Q: The target is the RlpA-like protein double-psi beta-barrel domain-containing protein from Hymenoscyphus.

Target sequence: MQFPECILATLALSLPLASAFSGKATFYEPNGLGSCGQQLTADSGTVALSRSHDGNCGRTVRVNLNGRSVTAKVADACSGCVSDGIDLTKSKFLELGGNTGTASLSVSWDFV

Starting minibinder: MDFEKLIKETKTLEELAAVAYMVEDEYDELLEAEADDEEIIHELREELRNLEYAIRSRALEIKAAQ

Predicted starting complex, target first:
Amino acid sequence: MQFPECILATLALSLPLASAFSGKATFYEPNGLGSCGQQLTADSGTVALSRSHDGNCGRTVRVNLNGRSVTAKVADACSGCVSDGIDLTKSKFLELGGNTGTASLSVSWDFV
Amino acid sequence: MDFEKLIKETKTLEELAAVAYMVEDEYDELLEAEADDEEIIHELREELRNLEYAIRSRALEIKAAQ
Repeated sequence: MQFPECILATLALSLPLASAFSGKATFYEPNGLGSCGQQLTADSGTVALSRSHDGNCGRTVRVNLNGRSVTAKVADACSGCVSDGIDLTKSKFLELGGNTGTASLSVSWDFV
Repeated sequence: MDFEKLIKETKTLEELAAVAYMVEDEYDELLEAEADDEEIIHELREELRNLEYAIRSRALEIKAAQ
């Protein structure tokens, strides 16, 4: 009996019960043609996803840490990332609260 | 292995794909061997990424020459 709400109230207030991904966020400074066909720089505002998330070019992710949230467009592949790890362009990593002396941040993220 | 040279020497997409598999195999092995060293892992990831950029650029050159 975890959700005794009426159907109409549940529908009006319901958010999709989607599991956010959890993983390490690192940063990188791309300088080249990314896997989605875009020439990338450290200021592109983009993210690289692992092989397990192939096929998501052009989608936007929201990355959350400690009450901070950033969005980034998927524009590259991170062949060295494991599972739900992500690689953010430097500008997005800094917005999330990282700095260049931080090896990684433990984040949650989801497609939006 | 001098992958940058191998990439530049490819003339067909089939040859380039063979080099791309060799790069993937070598860096999968290197990343596993150095998994406990975050600084080396970062360095290897940057090397791999730069090779992947070179492969994609070479693919466009080959396509443009067809």

A: All the structures and outcomes that follow are computed predictions, not measurements.

Q: With the starting binder as the template, does E46N confer improved recognition of the target?

A: Yes, predicted recognition improves, and this mutant becomes the template. The binder's E46, on helix 3, has no steady partner, while asparagine grazes the target's Y28. So faint a contact explains little, though a shorter, neutral amide may sit more comfortably beside that ring than a carboxylate.

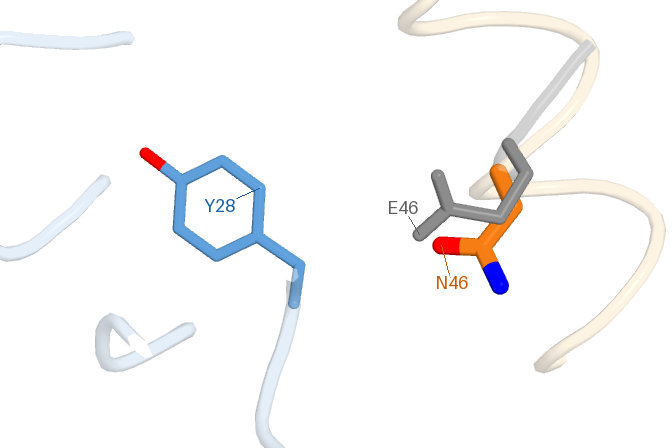
E46N beside target Y28, with the old side chain in gray, the new one in orange and the target in blue. Each close-up shows one of several predicted models, with close polar atoms joined by dashes; a bond that most other predictions lack is treated as absent in the text.

Q: Does E43D+R49H reduce binding to the target?

A: No, it greatly increases predicted binding, and both helix 3 substitutions join the template. The binder's R49 lies against target Y28 and forms a salt bridge with target D87. Histidine keeps the Y28 contact, hydrogen-bonds to D87 and also meets target C78. Binder H42 gains contact with target F27, and binder Y53 with target G34. Position 43 has no steady partner either way, so a better fit of the compact histidine ring is plausible, although neither substitution is tested alone.

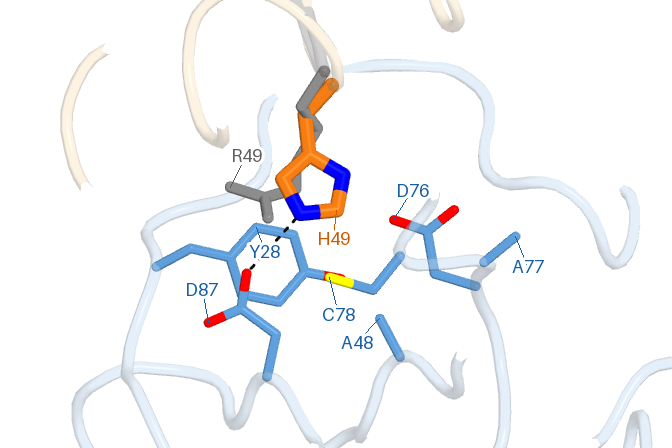
R49H among target residues including Y28, C78 and D87.

Q: What's the binding outcome of E38D+S57T?

A: No meaningful shift is predicted, so the template stays. On helix 3, the shorter D38 loses glutamate's salt bridge to target K24 but still rests on target A103. Threonine at 57 skims target L33, as serine does. The K24 bridge appears dispensable.

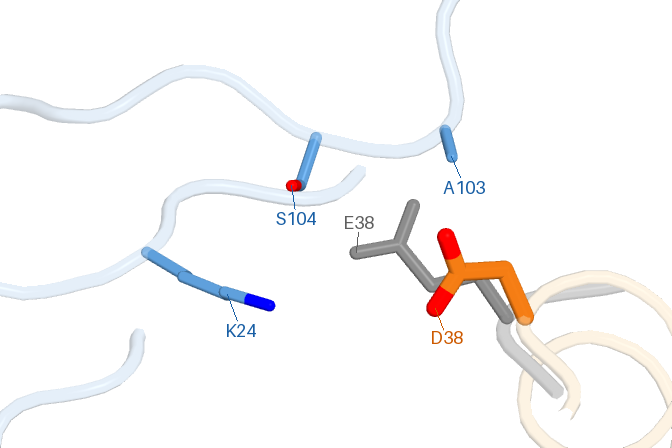
E38D with target K24, A103 and S104.

Q: How would E24G+Y53E change the binder's engagement with the target?

A: It sharply weakens modelled engagement, and the mutant is dropped. The binder shifts position. On helix 2, G24 loses glutamate's salt bridge to target R51 and only brushes target V82 and S83. On helix 3, Y53 covers the target's P30 to G34 stretch and hydrogen-bonds to its D76, whereas E53 here holds nothing steadily. Salt bridges from binder D28 to target R51 and binder E38 to target K24 also vanish. Glycine may remove an anchor and loosen its helix, but this pair cannot separate the two effects.

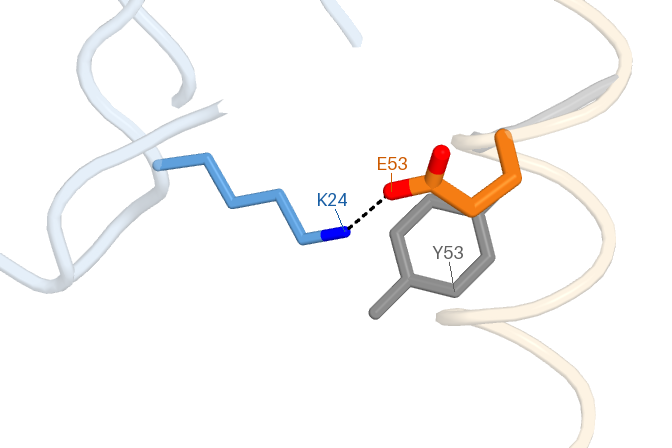
Y53E with target K24, the old binder overlaid on the new pose.

Q: Does K11Q+E38D confer improved recognition of the target?

A: No; predicted recognition is essentially unaffected, and the template stands. Binder position 11 is in a loop, without a steady target contact as lysine or glutamine. D38 again gives up target K24 while keeping A103, and binder E24 settles against target R51, with no net benefit.

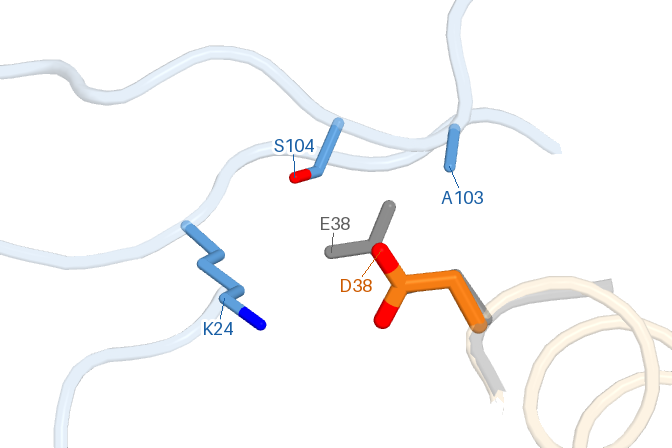
E38D near target K24, A103 and S104.

Q: Does Y53E alone reduce binding to the target?

A: No, predicted binding holds, though the template keeps its tyrosine. Glutamate gives up some of the ring's broad coverage and its hydrogen bond to target D76, but stays against target P30 and G32 and hydrogen-bonds to the backbone of N31 and G32. Those bonds may offset the like charge near D76 and the loss of binder D28's bridge to target R51. This suggests that the earlier drop with E24G+Y53E depends on E24G.

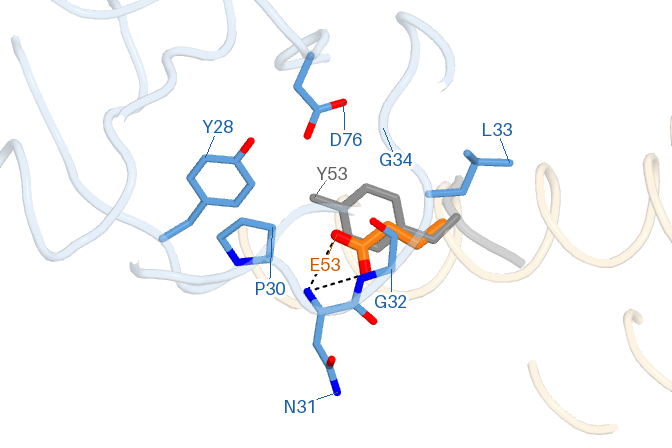
Y53E with the target's P30 to G34 stretch, Y28 and D76.

Q: What's the binding outcome of L30A?

A: The prediction shows no meaningful shift, and leucine stays. Neither side chain at this helix 2 position makes steady contact with the target, which probably explains why trimming it matters so little.

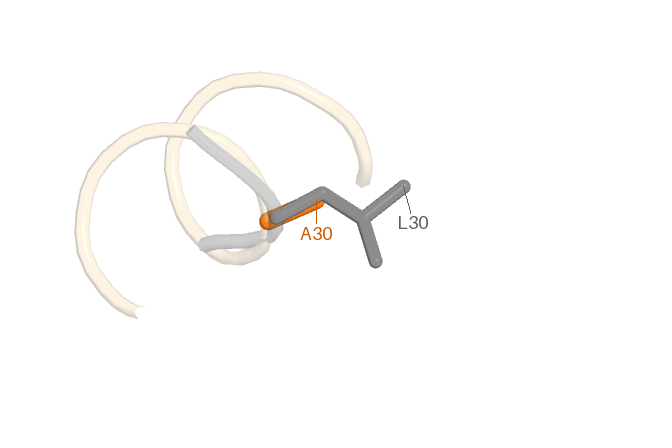
L30A, with no target residue close enough to draw.

Q: How would E38R+S57D change the binder's engagement with the target?

A: Engagement is expected to weaken greatly, so neither substitution is kept. Binder R38 still meets target A103 but loses the K24 salt bridge, binder D57 still only skims target L33, and binder Y53 leaves target G34. A new contact between binder L31 and target G80 does not compensate. Since D38 loses the same bridge harmlessly, likelier causes are a positive charge near K24, a carboxylate beside the nonpolar L33, or both.

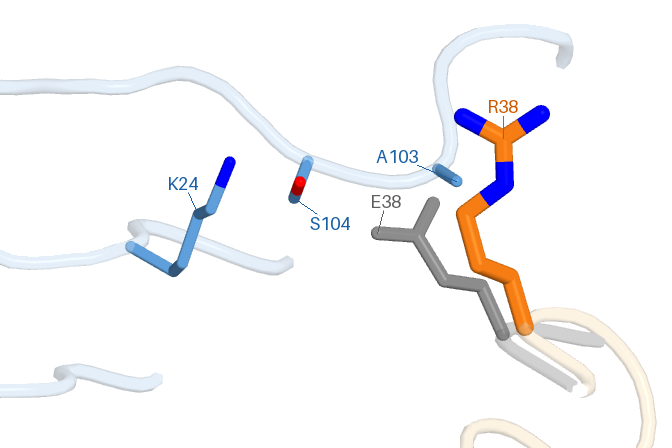
E38R with target K24, A103 and S104.

Q: Does Y53E+S57T confer improved recognition of the target?

A: No; computed recognition is about the same, and the template is unchanged. Binder E53 again trades the ring's broad contact for hydrogen bonds to the backbone of target N31 and G32, close to the acidic D76. Binder T57 stays at the fringe of target L33. The trade again looks roughly even.

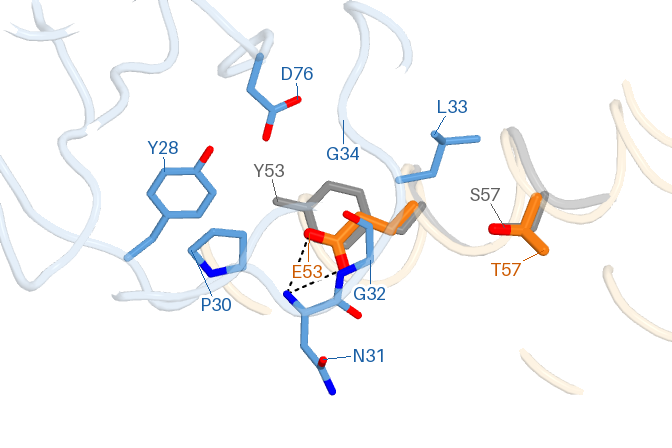
Y53E+S57T with target Y28, P30 to G34, and D76.

Q: Does I41E+Y53E reduce binding to the target?

A: No, it increases predicted binding, and this mutant is the new template. On helix 3, I41 has no steady partner, while E41 lightly touches target G80. Binder E53 makes its backbone bonds to target N31 and G32. Binder R45 gains a hydrogen bond to the backbone of target F27 and contact with target D87, and binder N46 closes onto target Y28, although E38's bridge to target K24 goes. Because Y53E alone is neutral, I41E seems to matter, alone or in concert with it, perhaps by repositioning R45 one helical turn away.

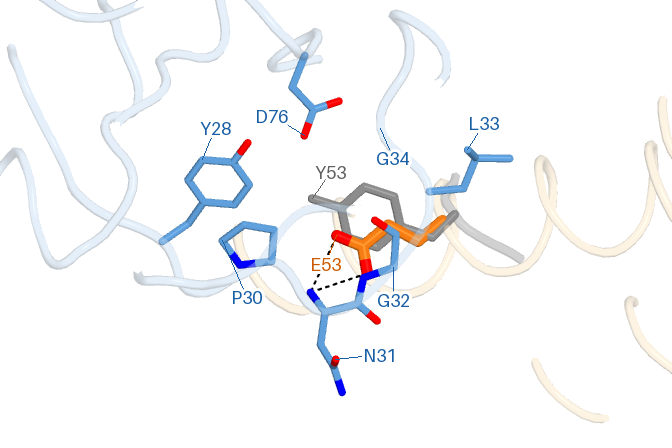
Y53E beside target residues including P30, N31, G32 and D76.

Q: What's the binding outcome of H49N+R56Y?

A: A large predicted reduction, with no reliable placement of the binder, so the template stays. In the template, H49 contacts target Y28, C78 and D87. R56, also on helix 3, lies along target L33, G34 and S35, hydrogen-bonds to the L33 backbone and forms a salt bridge with target D76. Asparagine lacks histidine's ring and tyrosine lacks arginine's charge, so either loss could be responsible.

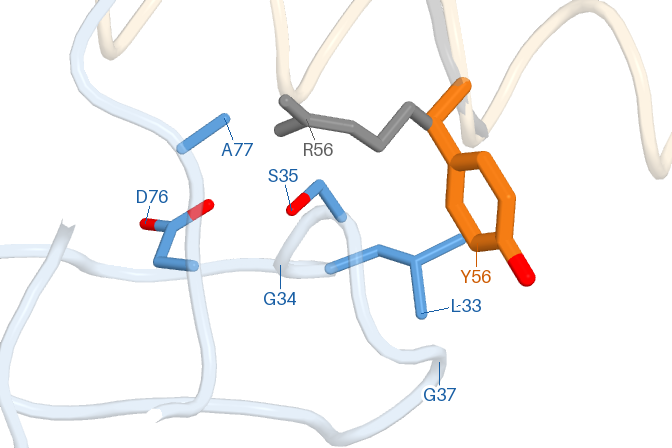
R56Y overlaid on the template's pose, with target L33, G34, S35 and D76.

Q: How would N46F+E53S change the binder's engagement with the target?

A: It weakens predicted engagement and is not carried forward. Binder N46 rests on target Y28 and hydrogen-bonds to the backbone of target E29, while phenylalanine only leans on E29. Serine at 53 bonds to the backbone of target L33 in place of N31 and G32, and loses the packing against P30 and G32. Both positions seem to give up well-matched polar contacts, and their shares are unclear.

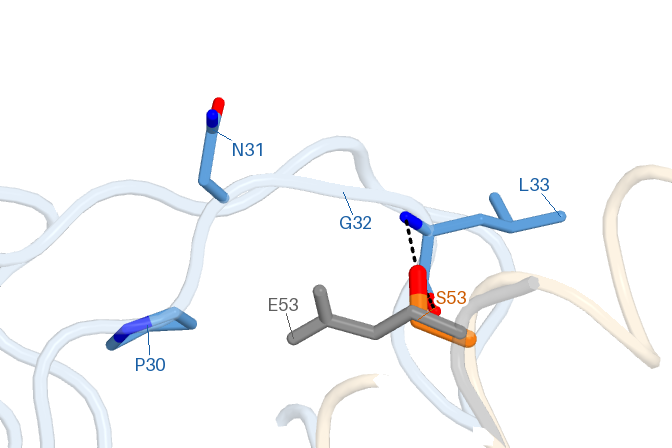
E53S with target P30, N31, G32 and L33.

Q: Does E24Y+R56V confer improved recognition of the target?

A: No, predicted recognition worsens greatly, and the template is retained. The mutant has no trustworthy bound arrangement, so its contacts are unknown. The template's E24 pairs with target R51 and its R56 with target D76. Neither neutral replacement can form a salt bridge, and valine is probably too short to follow the target's L33 to S35 stretch.

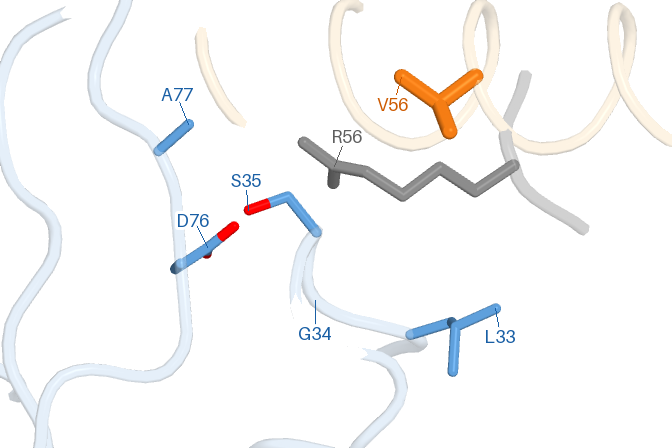
R56V with target L33, G34, S35, D76 and A77.

Q: Does E38Y+E53R reduce binding to the target?

A: Yes, it sharply reduces predicted binding, leaving the binder's position uncertain, and both substitutions are discarded. The template's E38 rests on target A103, and its E53 accepts hydrogen bonds from the backbone of target N31 and G32. Arginine might look attractive near target D76, but its side chain cannot accept those bonds. The bulk of tyrosine at 38 could also contribute.

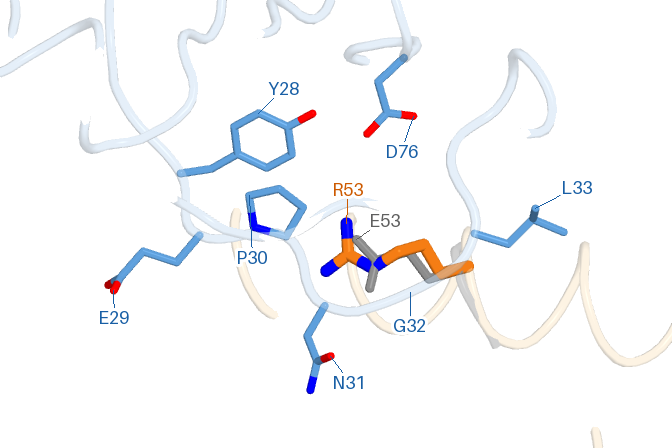
E53R with the target's Y28 to L33 stretch and D76.

Q: What's the binding outcome of E53M?

A: A large reduction is predicted, so glutamate stays. Methionine still lies against target P30 and G32 but loses the backbone hydrogen bonds. Binder R45 also loses its bond to the backbone of target F27 and its packing against target C78 and D87, while binder H42 picks up a bond to that backbone. Since tyrosine and glutamate both offer hydrogen bonds, this single substitution suggests that nonpolar contact is not enough at 53.

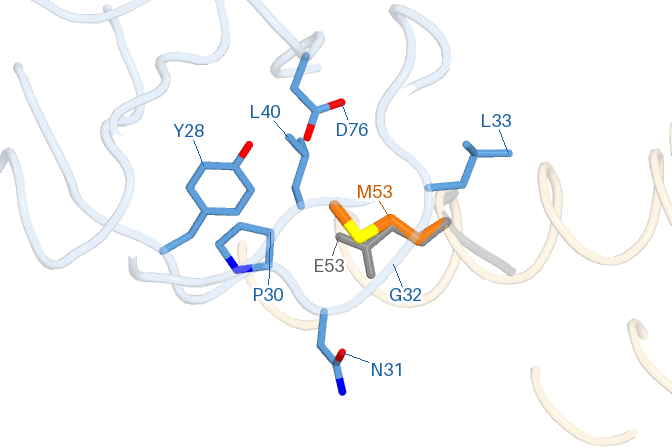
E53M among target residues including P30, N31, G32 and D76.

Q: How would L48M+R56Y change the binder's engagement with the target?

A: It greatly weakens computed engagement, and no dependable complex emerges, so the template holds. The template's L48, on helix 3, sits against target S79, and methionine is a fairly conservative replacement. Suspicion falls more on losing binder R56 and its salt bridge to target D76, although R56Y again has a companion.

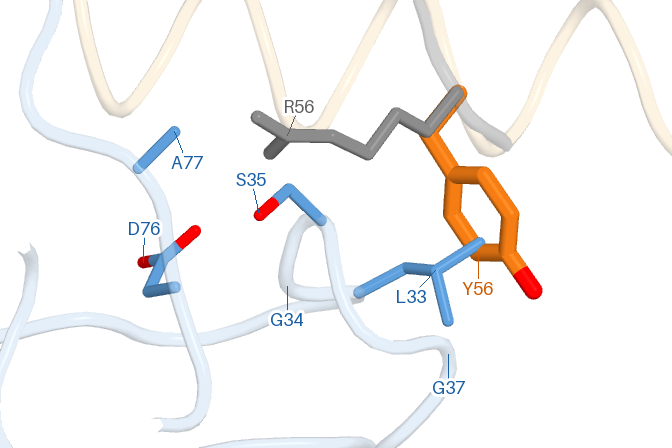
R56Y placed on the template's pose, near target L33, G34, S35 and D76.

Q: Does R45Y+R56V confer improved recognition of the target?

A: No, modelled recognition is far worse, with no credible docking, and the mutant is set aside. The template's R45 hydrogen-bonds to target T26 and the F27 backbone, touches target C78 and forms a salt bridge with target D87. Replacing it along with R56 removes the positive partners of both D87 and D76, which plausibly frees helix 3 from the target.

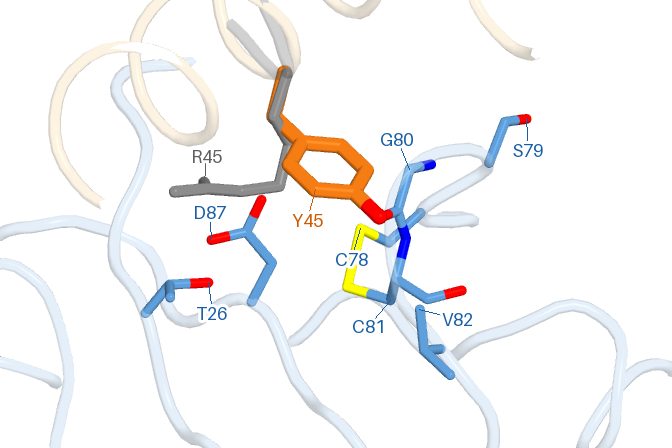
R45Y overlaid on the template's pose, with target T26, C78 to V82, and D87.

Q: Which design is best overall?

A: The template carrying I41E+E43D+E46N+R49H+Y53E. It is predicted to bind far better than the start, and its modelled interface is confident.

Final sequence: MDFEKLIKETKTLEELAAVAYMVEDEYDELLEAEADDEEIEHDLRNELHNLEEAIRSRALEIKAAQ

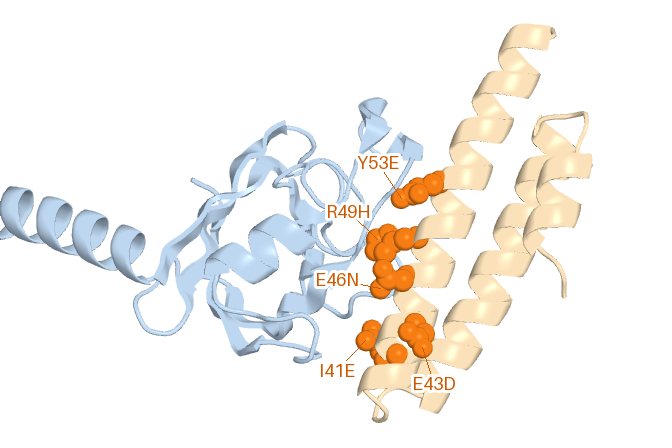
The final complex, with the target in pale blue, the binder in pale orange and side chains that differ from the start as orange spheres.

Q: What does this target want from a binder?

A: The predictions favor a helix that meets the target's aspartates and exposed backbone with polar side chains. On binder helix 3, that means arginine at 45 and histidine at 49 around target D87 and C78, a small neutral amide at 46 beside target Y28, and arginine at 56 for target D76. Position 53 favors a side chain that both packs and hydrogen-bonds along target P30 to G32: tyrosine and glutamate are comparable, and the best design pairs E53 with E41. Binder H42 on target F27, L48 and E52 on target S79, and L60 on target L33 extend the interface, while E24 on helix 2 pairs with target R51.

The predictions tolerate K11Q, L30A, E38D and S57T. They disfavor methionine at 53 and every mutant that replaces R56 or E24, though those replacements always come paired. With the same caveat, they argue against serine or arginine at 53, asparagine at 49, aromatic residues at 38, 45 or 46, and arginine at 38 with aspartate at 57.